Designing an antibody Fv against Importin 13

The target is Importin 13: MSPLTPPLGVLACSLQTELLPHCGDIPRVGQVVQEDGKLLLQAVLEAIGGQSSRSLMDQFADVLFSLNKHCFALLTVWLKEVLQPPGFPSSRVSAEQKETFSQQILRERVNKRRVKEIVKEFTLLCRGLHGTEYAAEY

The starting antibody Fv, numbered sequentially along each chain: VH: EVQLVQSGAEVKKPGASVKVSCKASGYTFTDYYIYWVRQAPGQGLEWIGEIDISDDDKNFNEKFKSRATLTVDTSTSTAYLELSSLRSEDTAVYYCARIFDDNYWGQGTLVTVSS VL: DIQMTQSPSSLSASVGDRVTITCKASQNIDTSLAWFQQKPGKAPKGLIRSAYILQSGVPSRFSGSGSGTDFTLTISSLQPEDFATYYCQQSDSTVMTFGQGTKVEIK

The two are predicted to dock like this:
């Protein structure tokens, strides 16, 4: 069962989205974001690399966009740490592909539409669908 | 089956406004962006703007930003483009589309601006 | 705005020819590039998104390549139904822009 099942995952994303703008201003909020934000990122990437529905890709992109918008410095560190292990989020992606994905996400501070595209492409790579007839379904 | 059906052709005088409708069917209307593109006779494609229906977020070509209004009516699954202060160079076919994630276009609406 | 420049503006080709159309962006757009086909009197039809992903139902003779600023649409063996105008479009910016188009005509 995915850690991002709709009731729990939606609630966790809402808390992160509502708290993220305040993490630098309120020390307790900053501590919560640091403790939970990396875990949220890891869960989102795990779902991208797994079997989660295509319909969730927009929600994953919204989480990444919000993290980039509100917690850029933290996200920079978290992406490096979470993607460091080989085989995560999929054995089909190389370290170079993971670094490209990280740079693409971090670059997109205002363009939600582009973040959705980046997530869809990375999902195709993770699932071995890139260059196949099934890529167009994403 | 996904469909985007646009309102009929319009003839307008300079200085008037036009409102083109785009009725969507066959999918969850609020899950996707609607894009607006126009094409003057014999010319290429020109992006006007877009609306994320889920949160009413909009982006515009700066050329149109002061004259174009994008709205939606979720109860009828219909998107609207209104273009004001029309000029003869606004004569074009206007398209709505759902193109970023998929490949669906309306049939186009010819707007002719003449005195 | 990101300017998209297509080459050539028009070309003549025969059925069976390999056709190559290029699109150049005024700045790095990674792979945020789509290709569209349009026949006279019809709405455009998407062929390729993300520079290389073939849209559903598009024949495999179409392919796209490139990243950064230089992009190519290739038709490996031109068919009678492929005579049309082709447009590239970038989506990297919040302001999308199209190339000026490339008309492919029968020789």
């Amino acid at each position: 069962m995915s850690p991002l099942t709709p009731p729990l995952g939606v609630l966790a994303c809402s808390l992160q989205t509502e708290l993220l703008p305040h993490c630098g201003d309120i020390p307790r909020v900053g501590q919560v974001v640091q403790e939970d934000g990396k875990l949220l990122l890891q869960a989102v990437l795990e779902a991208i690399g797994g079997q989660s529905s295509r319909s969730l890709m927009d929600q994953f992109a919204d989480v990444l966009f919000s993290l980039n918008k509100h917690c850029f410095a933290l996200l920079t560190v978290w992406l490096k740490e979470v993607l460091q292990p080989p085989g995560f989020p999929s054995s089909r992606v190389s370290a170079e592909q993971k670094e490209t994905f990280s740079q693409q996400i971090l670059r997109e501070r205002v363009n939600k539409r582009r973040v959705k595209e980046i997530v869809k492409e990375f999902t195709l790579l993770c699932r071995g669908l890139h260059g196949t007839e099934y890529a167009a379904e994403y | 089956e996904v469909q985007l059906v646009q309102s009929g052709a319009e003839v307008k005088k300079p200085g008037a406004s036009v409102k083109v409708s785009c009725k969507a069917s066959g999918y969850t209307f609020t899950d996707y962006y609607i894009y607006w593109v126009r094409q003057a006779p014999g010319q290429g494609l020109e992006w006007i703007g877009e609306i994320d229906i889920s949160d009413d977020d909009k982006n515009f070509n700066e050329k149109f930003k002061s004259r174009a209004t994008l709205t939606v009516d979720t109860s009828t699954s219909t998107a609207y483009l209104e273009l004001s202060s029309l000029r003869s160079e606004d004569t074009a076919v206007y398209y709505c589309a759902r193109i970023f994630d998929d490949n669906y276009w309306g049939q186009g609406t010819l707007v002719t601006v003449s005195s | 705005d990101i300017q998209m420049t297509q080459s050539p503006s028009s070309l003549s080709a025969s059925v069976g020819d390999r056709v190559t159309i290029t699109c150049k962006a005024s700045q790095n757009i990674d792979t945020s590039l789509a290709w569209f086909q349009q026949k006279p009197g019809k709405a455009p039809k998407g062929l390729i998104r993300s520079a290389y992903i073939l849209q559903s139902g598009v024949p495999s003779r179409f392919s796209g390549s490139g990243s950064g600023t230089d992009f190519t649409l290739t038709i490996s063996s031109l068919q009678p139904e492929d005579f049309a105008t082709y447009y590239c479009q970038q989506s990297d910016s919040t302001v999308m822009t199209f190339g000026q188009g490339t008309k492919v005509e029968i020789k």

Every structure and outcome here is a computed prediction, and none has been measured in the lab.

Problem: What happens with light-chain S32->Y + Y52->W + S91->Q?

Solution: Binding is predicted to weaken sharply, so the starting design remains the current lead. Both serines originally hydrogen-bond to target E117, and the tyrosine to target E121 and H130. Larger side chains may crowd these sites, but the candidate has no reliable modelled pose to check.

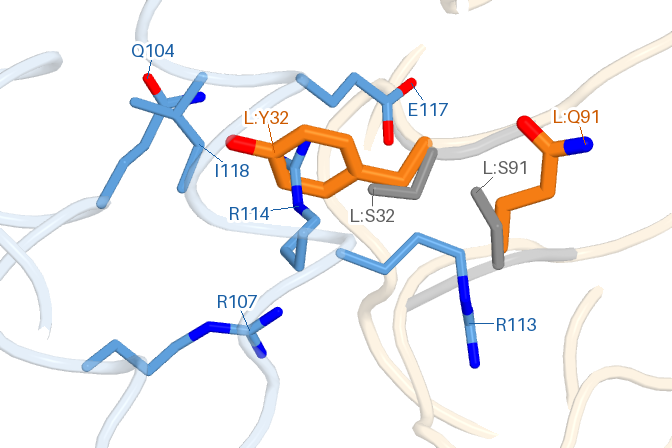
Light-chain S32->Y + S91->Q is overlaid on the earlier pose near target R113, R114 and E117, with old side chains gray, new ones orange and target residues blue. Each close-up shows one of several predicted models, with close polar atoms joined by dashes; the text counts only contacts that most of the models share.

Problem: How does heavy-chain F100->S + light-chain I53->P + S91->D fare?

Solution: This candidate is predicted to bind much more weakly and is dropped. In the current lead, the phenylalanine rests against target R113 and E117, and the isoleucine against target A135 and A136. The new pose is uncertain, though lost packing and an aspartate facing acidic E117 could both hurt.

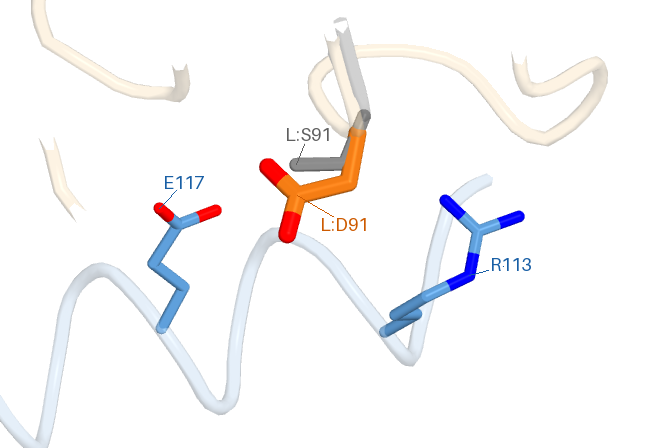
Light-chain S91->D is overlaid on the earlier pose beside target R113 and E117.

Problem: What does heavy-chain D55->M do?

Solution: It is predicted to weaken binding greatly and is not kept. The aspartate forms a salt bridge with target K112, which neutral methionine cannot do. That suggests the charge matters, although no dependable pose emerges.

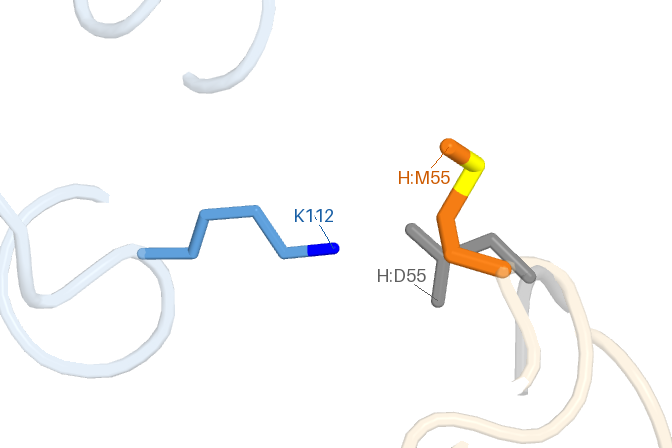
Heavy-chain D55->M is overlaid on the earlier pose beside target K112.

Problem: What about light-chain S32->Y + R49->V + L54->V?

Solution: Predicted binding weakens steeply, and the current lead stays. Valine cannot reproduce the hydrogen bonds from light-chain R49 to the backbone of target A135 and Y138, and tyrosine may be too bulky beside target R114. Light-chain L54 only grazes the target to begin with. Without a trustworthy pose, the cause remains open.

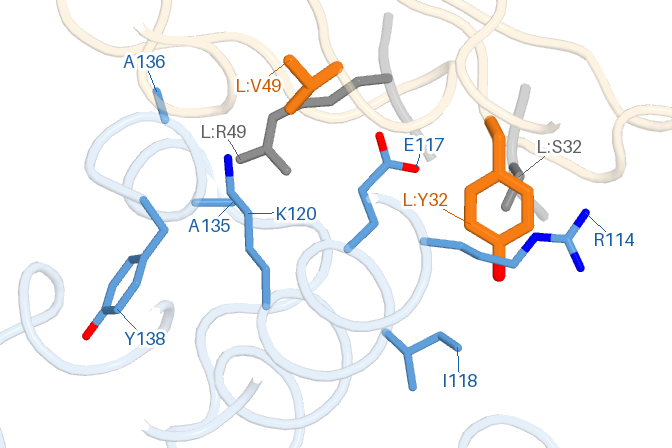
Light-chain S32->Y + R49->V appears with target R114, E117, A135 and Y138.

Problem: What follows from light-chain S91->P?

Solution: Much weaker binding is predicted, so the swap is discarded. This CDR-L3 serine hydrogen-bonds to target E117 and makes a backbone hydrogen bond with target R113. Proline lacks the hydroxyl and may distort the loop, though the candidate cannot be placed with confidence.

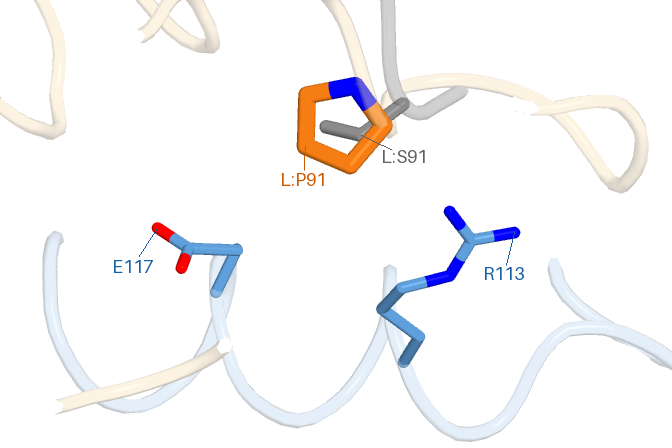
Light-chain S91->P is shown with target R113 and E117.

Problem: How does heavy-chain D101->I + light-chain S50->R + S91->E compare?

Solution: The trio is predicted to weaken binding severely and is rejected. Isoleucine cannot keep the aspartate's salt bridge to target K120, and both replaced serines are hydrogen-bond partners of target E117. The new glutamate might also repel E117, but the pose is unresolved.

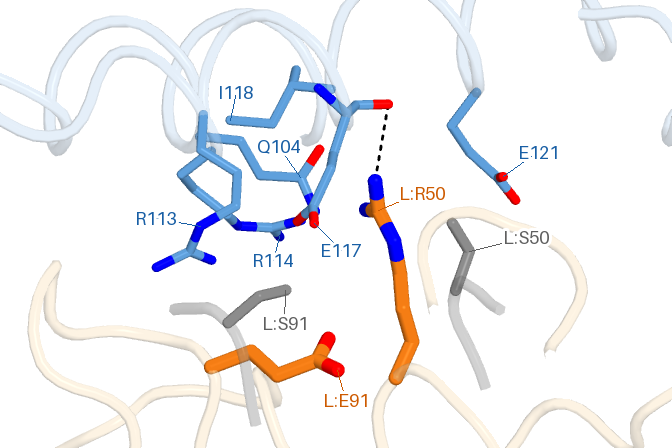
Light-chain S50->R + S91->E appears with target R113, R114, E117 and E121.

Problem: What is the effect of light-chain T94->L?

Solution: It is predicted to strengthen binding, and the candidate becomes the current lead. Leucine retains the threonine's packing against target N111 and its backbone hydrogen bond to target R113, while contact with target V110 drops away. A somewhat larger nonpolar side chain may suit this loop, but the contacts alone do not explain the gain.

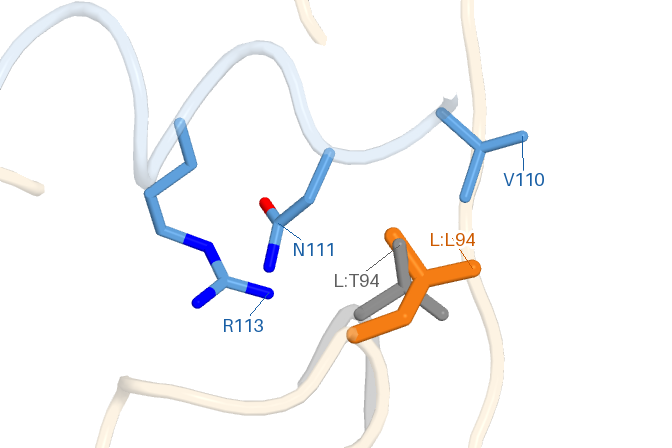
Light-chain T94->L is shown with target V110, N111 and R113.

Problem: What does light-chain S32->A change?

Solution: Binding is predicted to strengthen, so this swap joins the current lead. Serine's hydrogen bonds to target R114 and E117 give way to alanine nestling against R114, and neighboring light-chain T31 gains a hydrogen bond to target E121. Small size may matter more here than a hydroxyl.

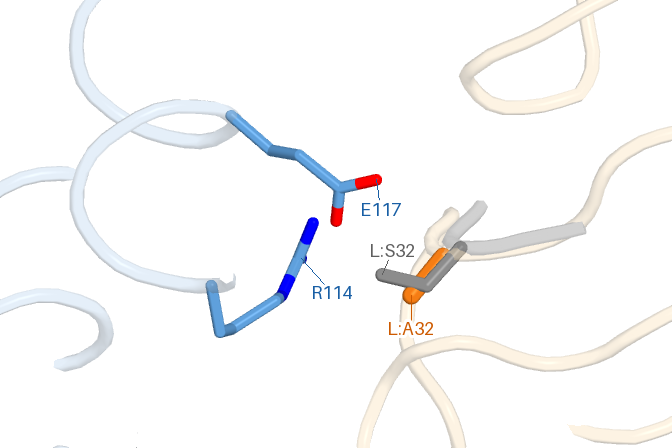
Light-chain S32->A sits beside target R114 and E117.

Problem: What comes of heavy-chain S54->K + D101->E + light-chain D92->K?

Solution: Predicted binding is essentially unchanged, and the current lead stands. Light-chain position 92 trades a salt bridge with target R114 for one with target E108, previously a like-charged neighbor. Heavy-chain position 101 loses its bridge to target K120, while heavy-chain D57 gains one to target K112. Heavy-chain K54 makes no lasting contact. Gains and losses may cancel.

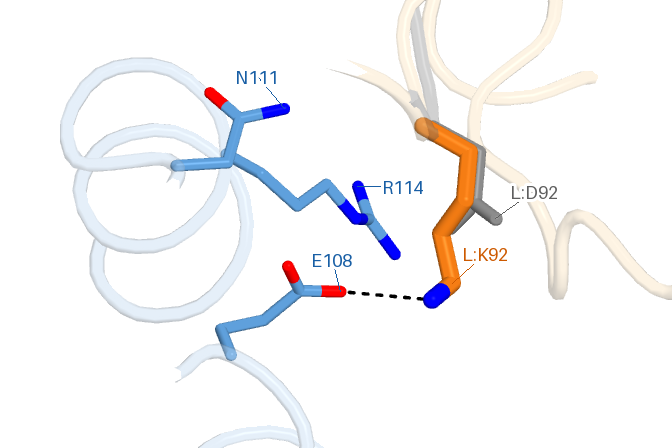
Light-chain D92->K is drawn with target E108, N111 and R114.

Problem: How does heavy-chain I99->L + D101->E + D102->N fare?

Solution: These CDR-H3 swaps are predicted to strengthen binding, and all three carry forward. The longer glutamate keeps the salt bridge to target K120 and also reaches target E137 and Y138. Asparagine lies against target A136 with a backbone-to-backbone hydrogen bond, where aspartate had no consistent partner. Neither residue at heavy-chain position 99 steadily contacts the target. The broader footprint may help, but no swap can be credited alone.

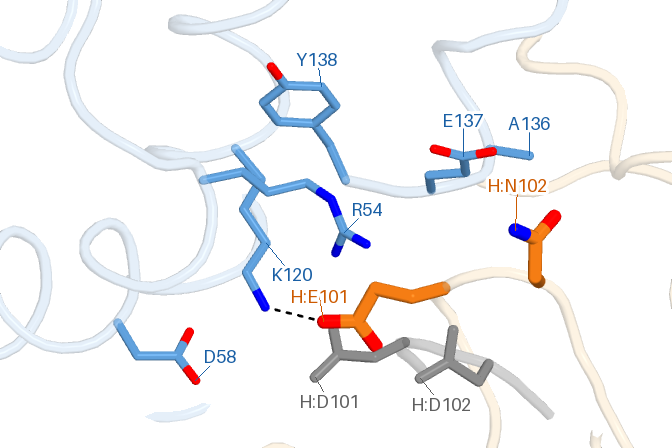
Heavy-chain D101->E + D102->N appears with target K120, A136, E137 and Y138.

Problem: What about heavy-chain D31->N + light-chain D30->T + S91->T?

Solution: The prediction is weaker binding, so none is kept. Light-chain position 30 exchanges a salt bridge with target R107 for a hydrogen bond to target R114, and heavy-chain position 31 loses a glancing contact with target D58. Light-chain T91 preserves both of serine's hydrogen bonds. Lost charge pairing or the added bulk of T91 could contribute.

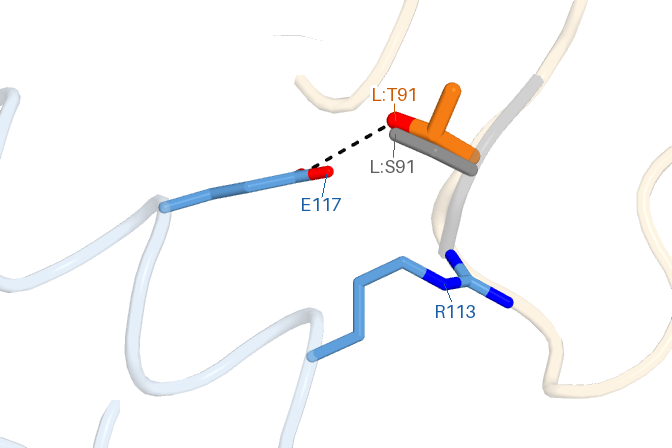
Light-chain S91->T is shown beside target R113 and E117.

Problem: What happens with heavy-chain N102->D + light-chain D92->Y + L94->I?

Solution: Together they are predicted to weaken binding, leaving the current lead in place. Restoring the heavy-chain aspartate loses the backbone hydrogen bond with target A136, and tyrosine gives up salt bridges to target R107 and R114. Isoleucine regains contacts with target V110 and R113, apparently too little to compensate.

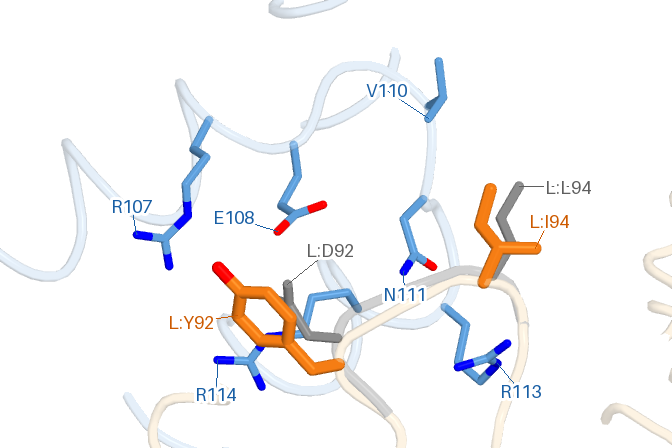
Light-chain D92->Y + L94->I is drawn with target R107, V110, N111, R113 and R114.

Problem: What does heavy-chain S54->K do by itself?

Solution: It is predicted to weaken binding and is set aside. Neither serine nor lysine holds a steady target contact, so there is no direct explanation. The effect may be indirect, since heavy-chain F100 loses its packing with target K120 and heavy-chain N102 its hold on target A136.

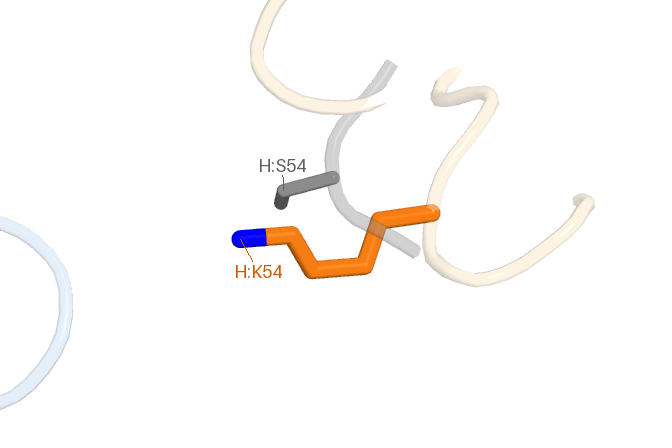
Heavy-chain S54->K is shown with no target residue near enough to draw.

Problem: How does light-chain L94->F compare?

Solution: Predicted binding weakens dramatically, and leucine stays. Phenylalanine recovers the backbone hydrogen bond to target R113 but no longer packs against target N111, and contacts with target R107, K120 and A136 are lost elsewhere. The rigid ring may be too large for this spot.

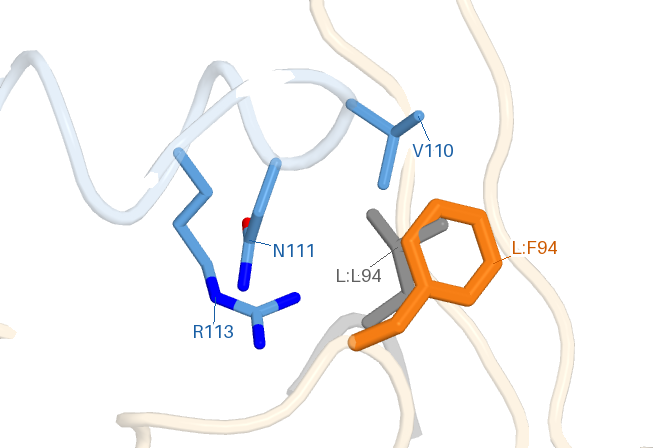
Light-chain L94->F appears with target V110, N111 and R113.

Problem: What is the effect of light-chain S91->A?

Solution: The swap is predicted to weaken binding greatly, so serine remains. Alanine keeps the backbone hydrogen bond to target R113 but loses the bond to target E117, and heavy-chain E101 ends up near that same acid. Because only a hydroxyl is removed, that group looks important.

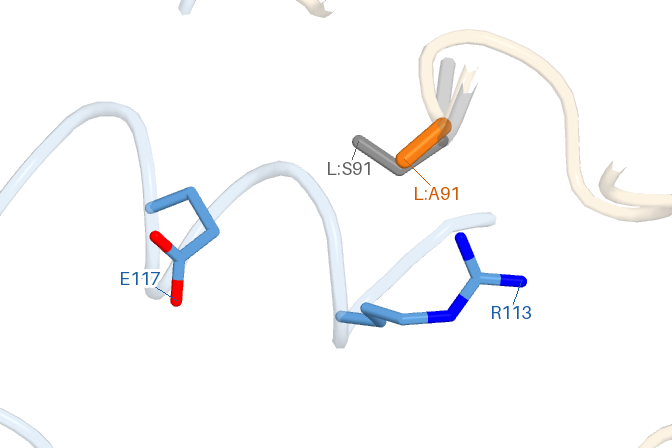
Light-chain S91->A is drawn beside target R113 and E117.

Problem: What comes of heavy-chain D52->S + N103->S + light-chain Y52->S?

Solution: Stronger binding is predicted, making this the current lead. Heavy-chain position 52 surrenders its salt bridge to target K116, light-chain position 52 stops leaning on target H130, and heavy-chain position 103 still has no stable contact. Those changes do not explain the gain, but smaller side chains may let the interface resettle: heavy-chain D31 now engages target R54 and S55, and heavy-chain Y33 hydrogen-bonds to target K116.

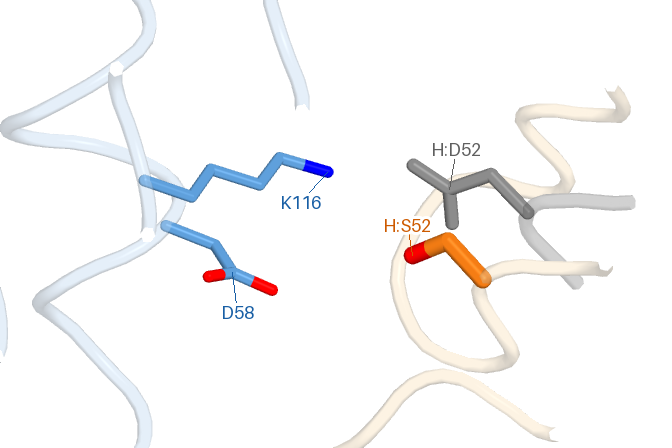
Heavy-chain D52->S is shown with target D58 and K116.

Problem: What follows from heavy-chain Y33->D + D55->Y + light-chain S91->R?

Solution: Binding is predicted to weaken sharply, and the current lead holds. Heavy-chain position 33 loses its contacts with target R113 and K116, while heavy-chain position 55 trades a salt bridge with K116 for a hydrogen bond to target D62. The new arginine pairs with target E117, but serine's backbone hydrogen bonds to target N111 and R113 disappear and the pose shifts. New charge pairs seemingly cannot offset these losses.

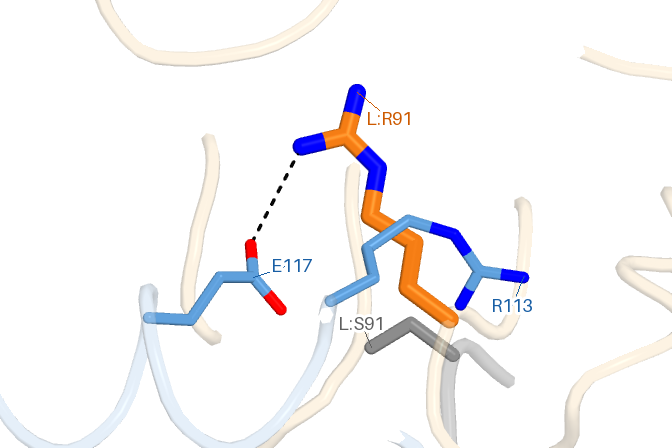
Light-chain S91->R appears beside target R113 and E117.

The best design overall carries heavy-chain D52->S + I99->L + D101->E + D102->N + N103->S and light-chain S32->A + Y52->S + T94->L. It has a confidently modelled interface and is predicted to bind far more strongly than the starting design.

Its sequence: VH: EVQLVQSGAEVKKPGASVKVSCKASGYTFTDYYIYWVRQAPGQGLEWIGEISISDDDKNFNEKFKSRATLTVDTSTSTAYLELSSLRSEDTAVYYCARLFENSYWGQGTLVTVSS VL: DIQMTQSPSSLSASVGDRVTITCKASQNIDTALAWFQQKPGKAPKGLIRSASILQSGVPSRFSGSGSGTDFTLTISSLQPEDFATYYCQQSDSLVMTFGQGTKVEIK

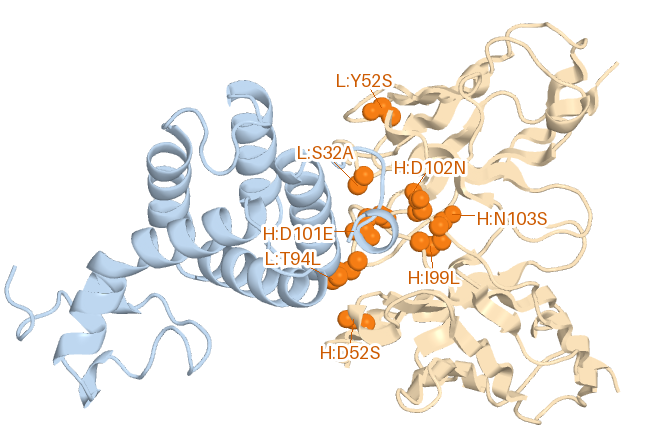
The final complex shows the target in pale blue and the binder in pale orange, with side chains that differ from the start as orange spheres.

The predictions favor a binder anchored on the target stretch from R107 to E121. Light-chain S91 is the clearest requirement, a small hydroxyl-bearing residue that bonds to target E117 while its loop makes backbone hydrogen bonds with target N111 and R113. Every candidate replacing it has weaker predicted binding, although only proline and alanine are tested alone. Nearby, the models prefer alanine at light-chain position 32, against target R114, and leucine at light-chain position 94, against target V110 and N111.

Around that core, the favored design meets basic residues with acids: heavy-chain E50, D55 and E101 pair with target R113, K116 and R54, and light-chain D30 and D92 with target R114 and R107. Heavy-chain Y33, Y35 and F100 supply aromatic packing along the helix, while heavy-chain R98, N102 and Y104 gather around target E133.

The predictions argue against replacing light-chain S91, or placing methionine at heavy-chain position 55, phenylalanine at light-chain position 94 or lysine alone at heavy-chain position 54. Bulk at light-chain position 32 is also suspect, though tested only in combinations. Not every salt bridge needs saving, however: the favored design has serine at position 52 of both chains, giving up a charge pair and an aromatic contact as other contacts form.